The starting design is an antibody Fv modelled against a bacterial ester cyclase, which it meets through heavy-chain CDR-H2 and CDR-H3 and light-chain CDR-L3. All structures and binding effects here are computed predictions, with none measured in a laboratory.

Target sequence: MTSYFKAIRSAFDDRSIRRGIIIAEGQLVACQTWIEGTFVREFTMSPAGPLPPNGRRVIFDLINIFRFDDQGRLVEEWVRTDYRSFLRQLGAEGR

Starting design: VH: EVKLEESGAELVRPGASVTLSCAASGYTFTDAAMHWVKQPPVGGLEWIGTLFEEIDFAAYNQNFKGRATLTADKSSSTAYMELRSLTSEDSAVYYCTRGGEGRGFFFGPQAMDYWGQGTSVTVSS VL: DIQMTQSPSSLSASLGGKVTITCQSSQDIRDRLGWYQHKPGKGPRLLIHYASNLEPDIPSRFSGSGSGRDYSFSISNLEPEDTATYYCLQYYRYPLTFGAGTKLELK

The predicted pose of the binder on its target:
């Protein structure tokens, strides 16, 4: 996760993060997250490999699930998004 | 036990097209990309292209000059490669090979971890 | 495009010996490098992914190392079954590119 956030900082200017719905049960937390930014430098954390910047304002629509241990430490994380929209906003080639 | 089963050998004429298939089992087909690789009789391995249909991504080697088309049918877990305008230089063994499991948008391309047995294509006049 | 320069093109070595094969990339590939064994009549076999991580069921006499642009692959305690062609593959950027291969023969 640290390297994902570093990749975002390295590639996007004018970043913002917003949380939406947050649901907790036991040691699990699920949340809606939007990450917004202007794509101005190479982004290295893409399923298509590194992508060149396109100067566009983009919004990433994420679902996060976090699992914590008995001591409150984050021990697991899942991240999901609409990867078709993700790649399109970043200017990656479709088929 | 990931398994990639490729279609049988092809004998074709110059100028024709061929479509090769690769039936996948032992994993969730839509979780990984599929690559296609050429092994000519002389020379080394050459990447042809990649399809990750679930995320609408494809990439192709320019050496195939738009002659290759990759498709997939997720209902049958089968990948396809069409190669058009065949010449004798296209005579080779063609492999499908799985990109390792994608794990969300944090991952780039993955190693080619499982390979089909190869399909021999012979282009003869 | 990333060029992979693999050396040497061929090797001859004795049983029980050790060989080392190198790949140099034209750009930093962030350890996205695989090593493959290819025997006639069979599909290639992944030995090592992420530059140094041995695949399951691959003997520990196979090893990989390196970073950035410079990568090495070694086989120690050579056995007759190691006769094959070995390739590196960078999988950092498309187009994906293989090294030219190293043919290993045992004396």
């Amino acid at each position: 996760m640290t390297s994902y956030f570093k990749a975002i900082r390295s590639a996007f200017d004018d970043r913002s993060i917003r949380r939406g719905i947050i649901i907790a049960e036991g040691q699990l937390v699920a949340c809606q997250t939007w990450i917004e930014g202007t794509f101005v430098r190479e982004f290295t954390m893409s399923p298509a490999g590194p992508l060149p910047p396109n100067g566009r304002r983009v919004i990433f629509d994420l679902i996060n699930i976090f699992r914590f241990d008995d001591q409150g430490r984050l021990v697991e994380e899942w991240v999901r998004t609409d990867y078709r929209s993700f790649l399109r906003q970043l200017g990656a080639e479709g088929r | 036990e990931v398994k990639l089963e490729e279609s049988g050998a092809e004998l074709v004429r110059p100028g024709a097209s061929v479509t090769l298939s690769c039936a996948a089992s032992g994993y969730t087909f839509t979780d990984a990309a599929m690559h296609w690789v050429k092994q000519p009789p002389v020379g080394g391995l050459e990447w042809i292209g990649t399809l990750f249909e679930e995320i609408d991504f494809a990439a192709y080697n320019q050496n195939f000059k738009g002659r290759a088309t990759l498709t997939a049918d997720k209902s049958s877990s089968t990948a396809y490669m069409e190669l058009r305008s065949l010449t004798s230089e296209d005579s080779a063994v063609y492999y499908c090979t799985r990109g390792g499991e994608g794990r969300g948008f944090f991952f780039g391309p993955q190693a080619m971890d499982y390979w089909g047995q190869g399909t021999s294509v012979t282009v003869s006049s | 495009d990333i060029q992979m320069t693999q050396s040497p093109s061929s090797l001859s070595a004795s049983l029980g010996g050790k060989v080392t094969i190198t790949c140099q990339s034209s750009q930093d590939i962030r350890d996205r490098l695989g090593w493959y064994q290819h025997k006639p009549g069979k599909g290639p076999r992944l030995l090592i992914h992420y530059a140094s991580n041995l695949e399951p069921d691959i003997p520990s006499r196979f090893s990989g190392s390196g970073s950035g642009r410079d990568y090495s692959f070694s086989i120690s305690n050579l056995e007759p079954e190691d006769t094959a062609t070995y390739y590196c593959l960078q999988y950092y950027r498309y187009p994906l590119t293989f090294g030219a291969g190293t043919k290993l023969e045992l004396k």

Numbering is sequential along each chain. CDR-H2 packs against target Pro47, Ala48, Tyr83 and Leu87 and makes polar contacts with target Arg84. CDR-H3 reaches target Tyr4, Gly49 and Val79, while CDR-L3 meets target Glu42, Ala48 and Pro50. Each variant is compared with the parent, the best design so far.

## Variant 1

Problem: Light-chain Tyr92 packs against target Pro50. What happens with leucine in place of Tyr92?

Solution: The variant ranks far lower, with no reliable pose, and is dropped. This parent may depend on the ring lying against the proline, but without a pose the cause is uncertain.

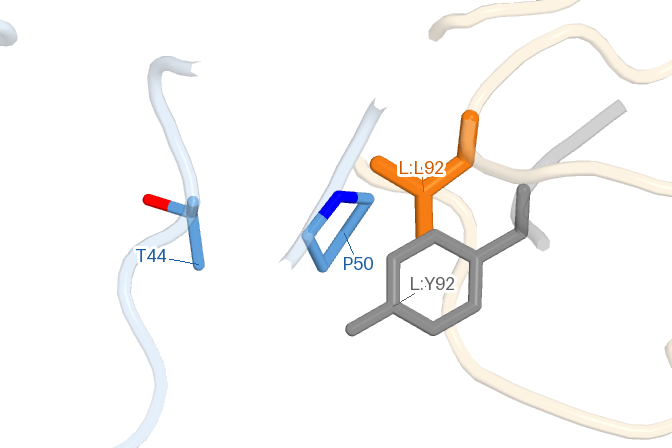
Leucine in place of light-chain Tyr92 near target Thr44 and Pro50, with the old side chain gray, the new one orange and target residues blue. Dashes in these pictures mark polar contacts in a single prediction; the discussion ignores those that don't recur across predictions.

## Variant 2

Problem: Heavy-chain Gly108, in CDR-H3, only grazes target Ser46, Pro47 and Gly49. How does proline in place of Gly108 fare?

Solution: It ranks higher and becomes the parent. Pro108 packs against target Met45, and heavy-chain Phe107 gains a backbone hydrogen bond to that residue. Heavy-chain Phe106 trades target Val79 for Ile8 and Phe43. Proline probably stiffens the loop in a shape that suits this surface.

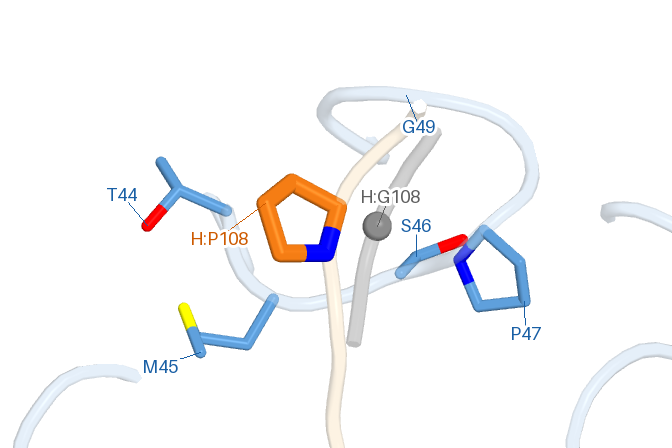
Proline in place of heavy-chain Gly108, beside target Met45, Ser46, Pro47 and Gly49.

## Variant 3

Problem: Heavy-chain Pro109 rests on target Pro47 and Gly49. What does tyrosine in place of Pro109 do?

Solution: Predicted binding is greatly reduced, and no convincing pose emerges. A long aromatic side chain may not fit so close to the target loop. Pro109 stays.

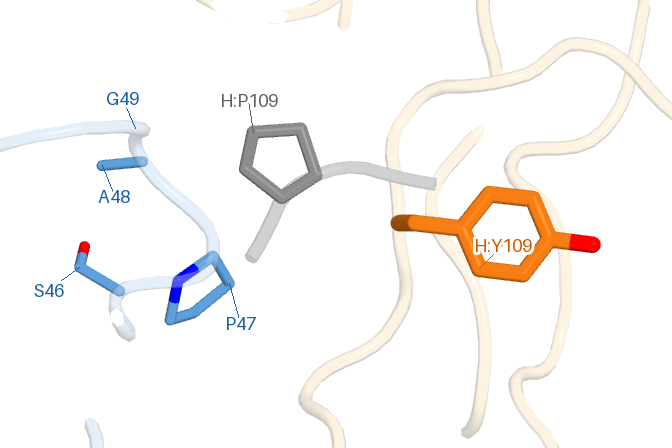
Tyrosine in place of heavy-chain Pro109, overlaid on the parent's pose near target Pro47 and Gly49.

## Variant 4

Problem: Heavy-chain Asp56 salt-bridges target Arg84, and the backbones of heavy-chain Asp56 and Ala58 hydrogen-bond to target Gly94 and Arg95, respectively. Heavy-chain Phe106 contacts target Tyr4, Ile8, Phe43, Met45 and Phe86. What follows from tryptophan in place of Asp56, valine in place of Ala58 and arginine in place of Phe106?

Solution: The variant scores far below the parent, lacks a dependable pose and is discarded. Losing a salt bridge and putting charge into a hydrophobic pocket could both hurt, but the effects cannot be separated.

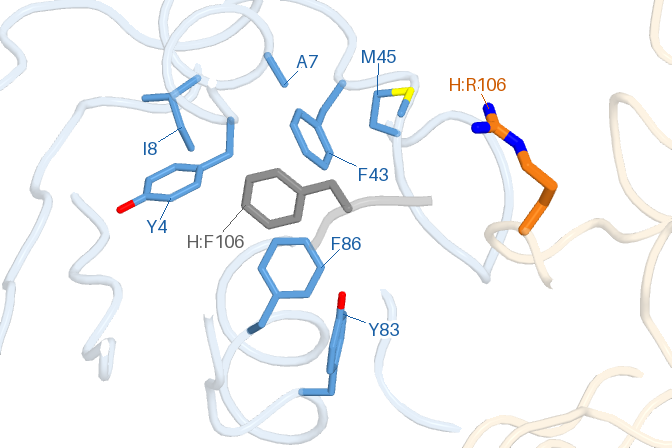
Arginine in place of heavy-chain Phe106, overlaid on the parent's pose near target Tyr4, Ile8, Phe43, Met45 and Phe86.

## Variant 5

Problem: Heavy-chain Phe105 packs against target Tyr4, Leu62, Val79 and Thr81, with a backbone hydrogen bond to target Tyr83. Heavy-chain Phe107 touches target Met45, Pro47 and Tyr83. How do tryptophan in place of Phe105 and leucine in place of Phe107 fare together?

Solution: They rank far lower, with no trustworthy pose, and neither is kept. Tryptophan may crowd its site, or leucine may cover less than the ring does.

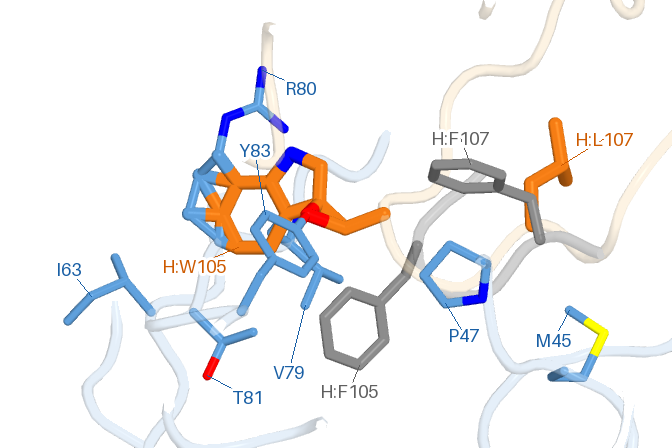
Tryptophan in place of heavy-chain Phe105 and leucine in place of Phe107, near target Met45, Pro47, Val79 and Tyr83.

## Variant 6

Problem: Heavy-chain Ala59, in CDR-H2, just brushes target Arg95. What comes of glycine in place of Ala59?

Solution: The mutation is predicted to be very harmful and leaves the pose unresolved, so Ala59 stays. So faint a contact does not explain this; glycine may loosen CDR-H2 itself.

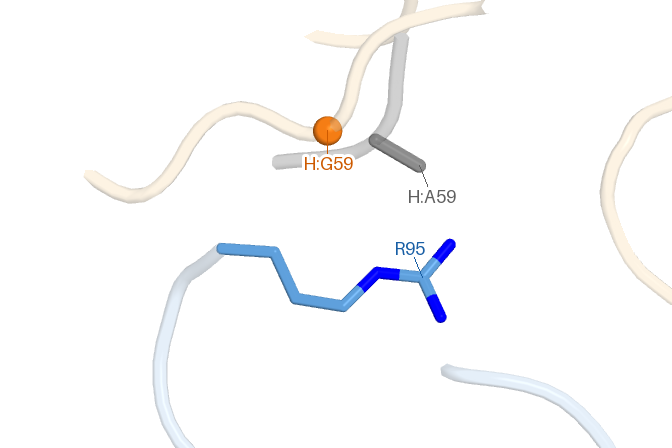
Glycine in place of heavy-chain Ala59, overlaid on the parent's pose near target Arg95.

## Variant 7

Problem: Heavy-chain Phe105 sits among target Tyr4, Leu62, Val79 and Thr81. What is the effect of aspartate in place of Phe105?

Solution: The variant ranks far lower, has no reliable pose and is set aside. Burying a charge in these largely nonpolar surroundings is probably costly.

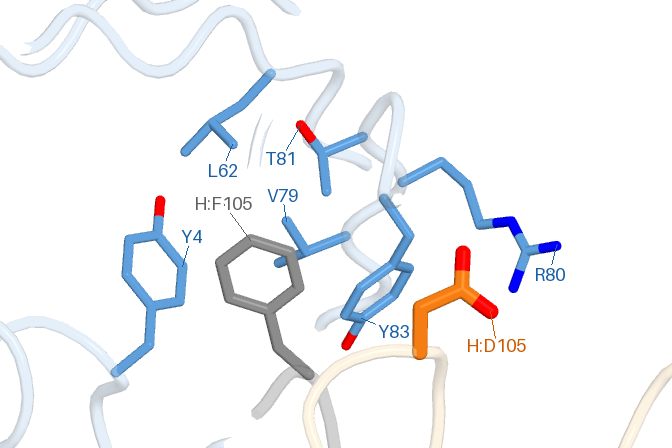
Aspartate in place of heavy-chain Phe105, overlaid on the parent's pose near target Tyr4, Leu62, Val79 and Thr81.

## Variant 8

Problem: Heavy-chain Pro109 contacts target Pro47 and Gly49. How does isoleucine in place of Pro109 compare?

Solution: Predicted binding is improved, making this the parent. Ile109 packs against target Ala48 and Gly49, although heavy-chain Phe107 loses its backbone bond to target Met45. A compact aliphatic side chain seems to fit where tyrosine does not.

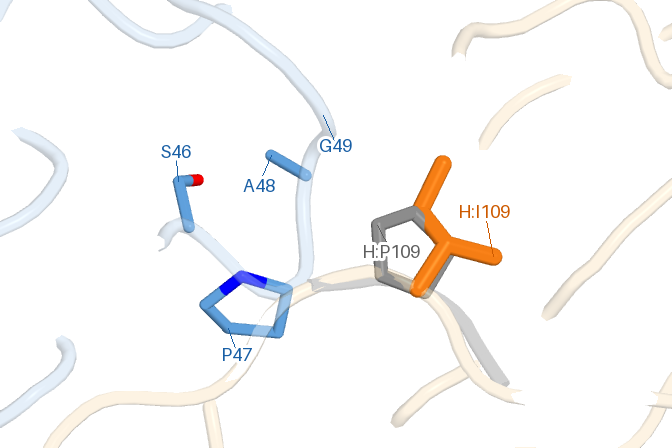
Isoleucine in place of heavy-chain Pro109, beside target Pro47, Ala48 and Gly49.

## Variant 9

Problem: Light-chain Tyr92 still lies against target Pro50. What does leucine in place of Tyr92 do in this parent?

Solution: Predicted binding is essentially unchanged, and the parent stays. Leu92 keeps the Pro50 contact. Heavy-chain Phe105 shifts from target Tyr4 and Val79 toward Tyr83, heavy-chain Phe106 reaches target Val79, and heavy-chain Phe107 regains its bond to target Met45. The contrast with Variant 1 suggests that the altered CDR-H3 makes the tyrosine dispensable.

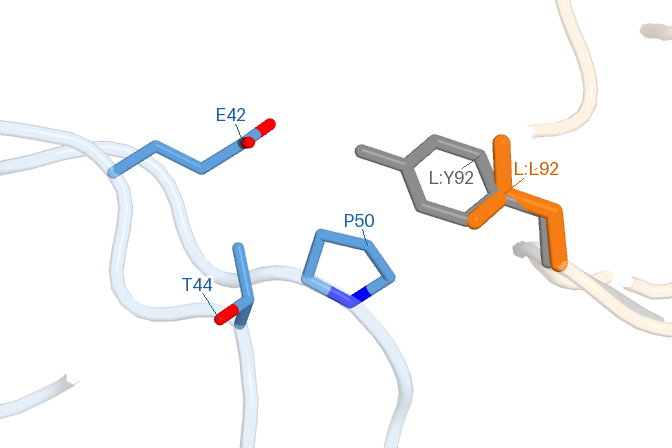
Leucine in place of light-chain Tyr92, near target Glu42, Thr44 and Pro50.

## Variant 10

Problem: Heavy-chain Phe106 contacts target Tyr4, Ile8, Phe43, Met45 and Phe86, and light-chain Tyr92 contacts target Pro50. What happens with tyrosine in place of Phe106 and histidine in place of Tyr92?

Solution: The pair scores far below the parent and is dropped. Tyr106 loses target Ile8 and Met45, while His92 only skims target Gly49 and Pro50. Both mutations add polarity at nonpolar contacts, and either could be responsible.

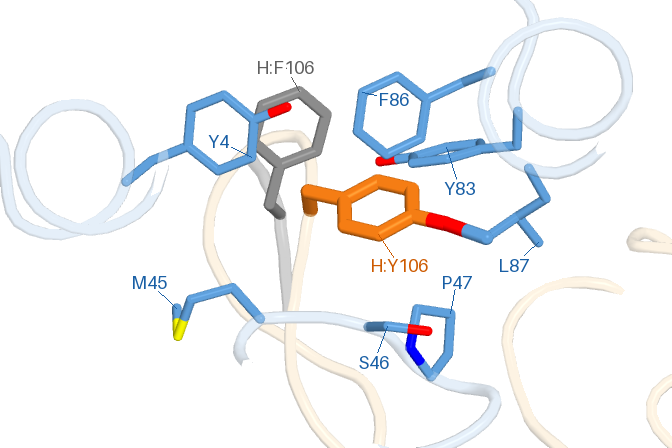
Tyrosine in place of heavy-chain Phe106, near target Tyr4, Met45 and Phe86.

## Variant 11

Problem: Light-chain Arg93 salt-bridges target Glu42 and packs against target Pro50. How does tryptophan in place of Arg93 fare?

Solution: It ranks far lower, without a credible pose, so Arg93 remains. Tryptophan cannot pair with the glutamate's charge, and its rigid bulk may fit poorly here.

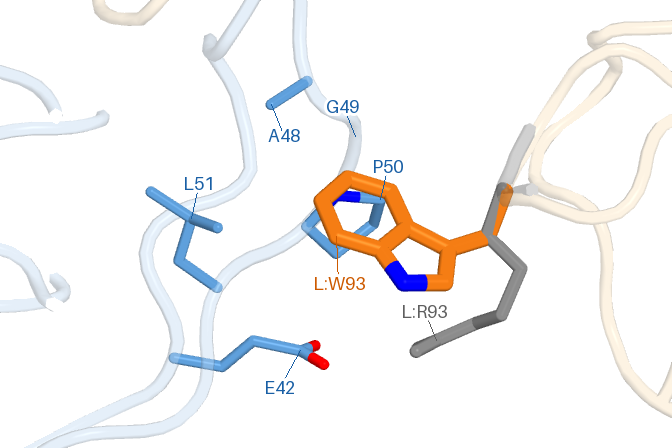
Tryptophan in place of light-chain Arg93, overlaid on the parent's pose near target Glu42 and Pro50.

## Variant 12

Problem: Heavy-chain Pro108 packs against target Met45. What follows from glutamate in place of Pro108?

Solution: Predicted binding is reduced, and proline is retained. Glu108 still touches Met45, and heavy-chain Phe107 gains a backbone bond to target Ser46, so the contacts do not explain the drop. Lost loop rigidity or an unpaired charge might.

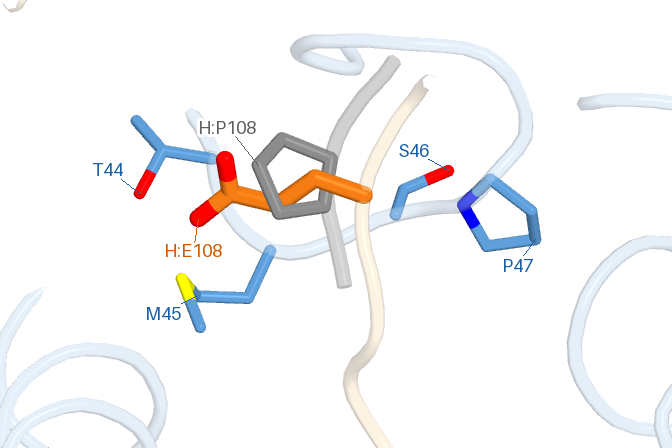
Glutamate in place of heavy-chain Pro108, beside target Thr44, Met45 and Ser46.

## Variant 13

Problem: Heavy-chain Phe57, in CDR-H2, rests on target Ala48. What is the effect of leucine in place of Phe57?

Solution: The mutation is predicted to be very harmful, yields no dependable pose and is discarded. The flat ring may cover the target loop in a way that branched leucine cannot.

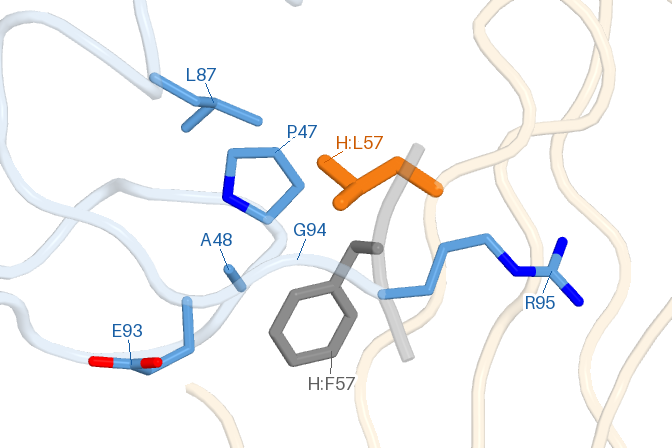
Leucine in place of heavy-chain Phe57, near target Pro47, Ala48 and Leu87.

## Variant 14

Problem: Heavy-chain Asp31, in CDR-H1, has no lasting target contact, while heavy-chain Phe105 packs against target Tyr4, Leu62, Val79 and Thr81. How do asparagine in place of Asp31 and leucine in place of Phe105 compare?

Solution: The variant scores above the parent, and both mutations carry forward. Leu105 trades target Leu62 for Arg80 and keeps the backbone bond to target Tyr83. Heavy-chain Phe107 gains backbone bonds to target Met45 and Ser46. A smaller hydrophobe may let the loop settle, though Asn31, still out of contact, could contribute indirectly.

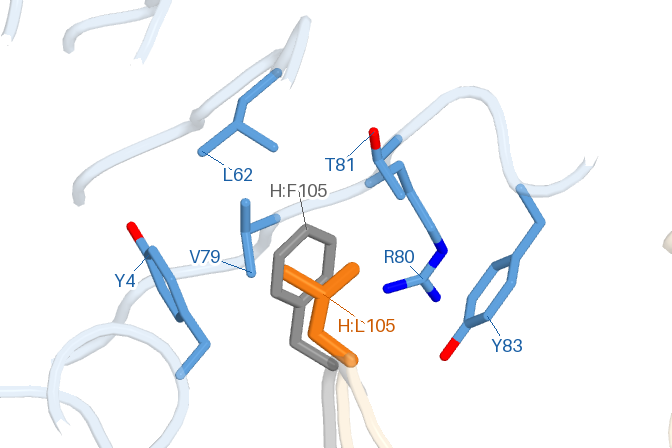
Leucine in place of heavy-chain Phe105, among target Tyr4, Val79, Arg80, Thr81 and Tyr83.

## Variant 15

Problem: Heavy-chain Phe106 now touches target Tyr4, Ile8, Phe43, Met45, Phe60 and Phe86. What does tyrosine in place of Phe106 do alone?

Solution: Predicted binding is greatly reduced, so Phe106 stays. Tyr106 keeps these neighbors except Phe60. Heavy-chain Gly104 gains a bond to target Tyr83, but heavy-chain Leu105 loses target Arg80 and heavy-chain Phe107 loses target Ser46. The pocket probably has neither room nor a partner for the hydroxyl.

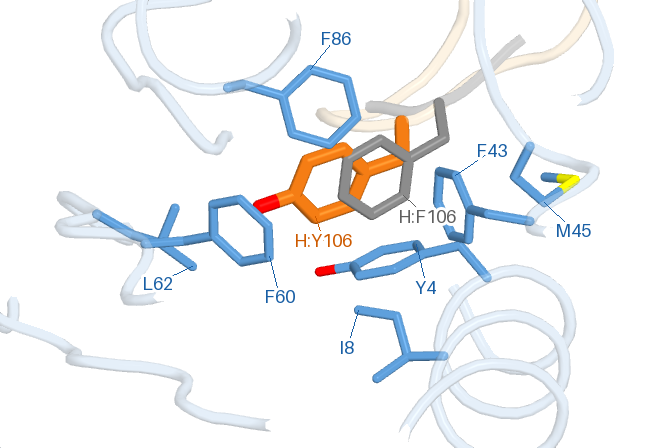
Tyrosine in place of heavy-chain Phe106, among target Tyr4, Ile8, Phe43, Met45, Phe60 and Phe86.

## Variant 16

Problem: Heavy-chain Leu51, in CDR-H2, packs against target Arg95, and heavy-chain Phe106 occupies the hydrophobic pocket. What comes of isoleucine in place of Leu51 and serine in place of Phe106?

Solution: The variant ranks far lower and is dropped. Ile51 makes no lasting contact, and Ser106 touches only target Met45. Among other shifts, heavy-chain Lys74 nears the like-charged target Arg84. The emptied pocket is a likely cause, though neither mutation is isolated.

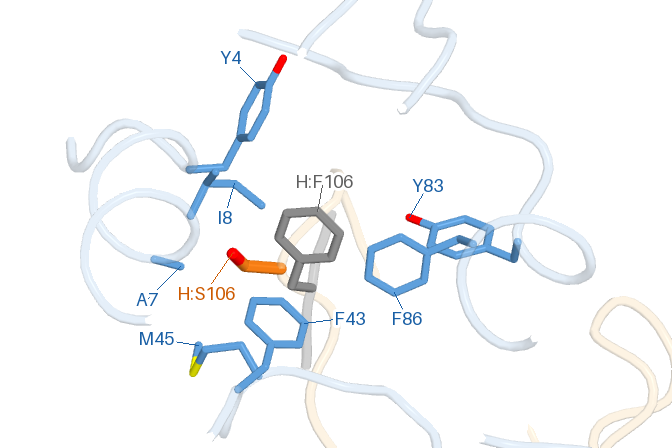
Serine in place of heavy-chain Phe106, near target Tyr4, Ile8, Phe43, Met45 and Phe86.

## Variant 17

Problem: Heavy-chain Gly102 and Arg103, in CDR-H3, make no lasting target contact, and light-chain Tyr92 lies against target Pro50. What happens with glutamine in place of Gly102, lysine in place of Arg103 and leucine in place of Tyr92?

Solution: The combination ranks higher and becomes the parent. Gln102 and Lys103 remain out of steady contact, and Leu92 keeps Pro50. Heavy-chain Gly104 gains a backbone bond to target Arg80, heavy-chain Phe106 reaches target Ala7, and light-chain Arg30 salt-bridges target Glu42. CDR-H2 gives up contacts with target Pro47, Arg84 and Arg95. The benefit seems indirect and cannot be assigned to one mutation.

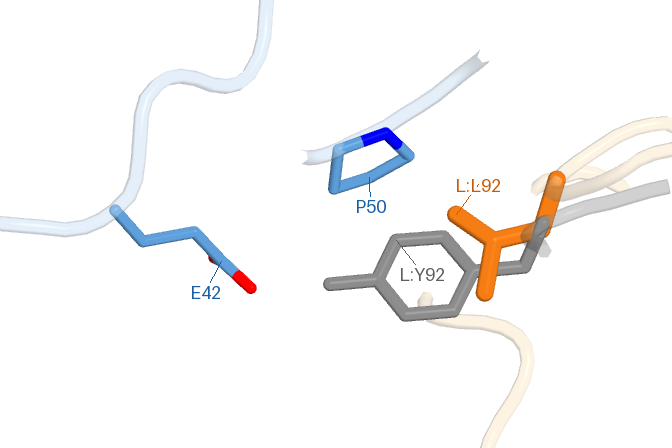
Leucine in place of light-chain Tyr92, near target Glu42 and Pro50.

## Variant 18

Problem: Light-chain Arg30, in CDR-L1, salt-bridges target Glu42. How does tryptophan in place of Arg30 fare?

Solution: It scores below the parent and is not kept. Trp30 packs against target Thr44 and Pro50. CDR-H3 adds contacts with target Pro47 and Tyr83 but loses its bond to target Arg80. The new packing apparently does not repay the lost polar interactions.

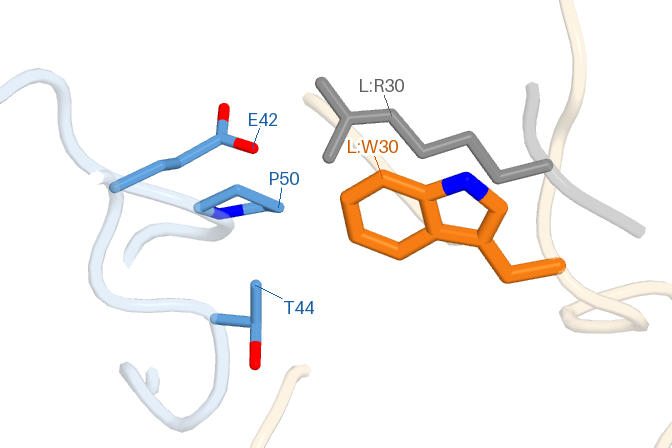
Tryptophan in place of light-chain Arg30, near target Glu42, Thr44 and Pro50.

## The resulting design

Variant 17 is the best overall, ranking far above the start with a confidently predicted interface. It carries heavy-chain Asn31, Gln102, Lys103, Leu105, Pro108 and Ile109, plus light-chain Leu92.

Final design: VH: EVKLEESGAELVRPGASVTLSCAASGYTFTNAAMHWVKQPPVGGLEWIGTLFEEIDFAAYNQNFKGRATLTADKSSSTAYMELRSLTSEDSAVYYCTRGGEQKGLFFPIQAMDYWGQGTSVTVSS VL: DIQMTQSPSSLSASLGGKVTITCQSSQDIRDRLGWYQHKPGKGPRLLIHYASNLEPDIPSRFSGSGSGRDYSFSISNLEPEDTATYYCLQYLRYPLTFGAGTKLELK

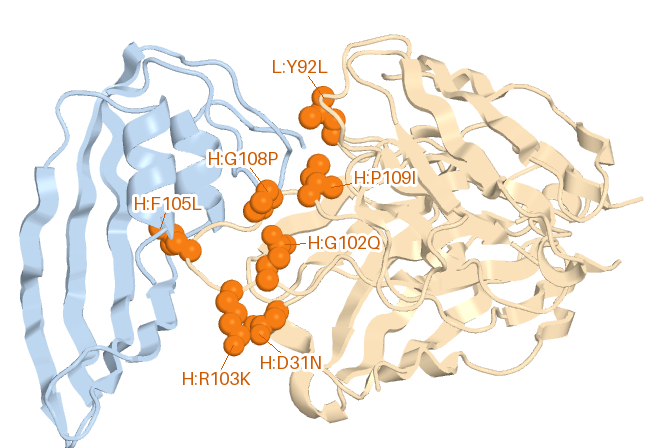
The final complex, with the target pale blue, the binder pale orange and side chains that differ from the start as orange spheres.

## What this target wants

The predictions favor a hydrophobic CDR-H3 tip. Heavy-chain position 106 wants phenylalanine in the pocket formed by target Tyr4, Ala7, Ile8, Phe43, Met45 and Phe86. Heavy-chain 105 suits a medium-sized hydrophobe such as leucine, beside Phe107 lying on target Arg80 and Tyr83. Proline is favored at heavy-chain 108 and isoleucine at 109.

Around this core, the predictions favor heavy-chain Phe57 over target Pro47 and Ala48, and light-chain Arg93 at target Pro50, where light-chain 92 takes tyrosine or, with the altered CDR-H3, leucine. Complementary charges complete the modelled interface: light-chain Arg30 pairs with target Glu42, and heavy-chain Glu54 and Asp56 pair with target Arg80 and Arg84.

The predictions disfavor charge at heavy-chain 105 or 108, even an added hydroxyl at 106, tyrosine's bulk at 109 and glycine at 59. They also argue against trading either light-chain arginine, 30 or 93, for tryptophan.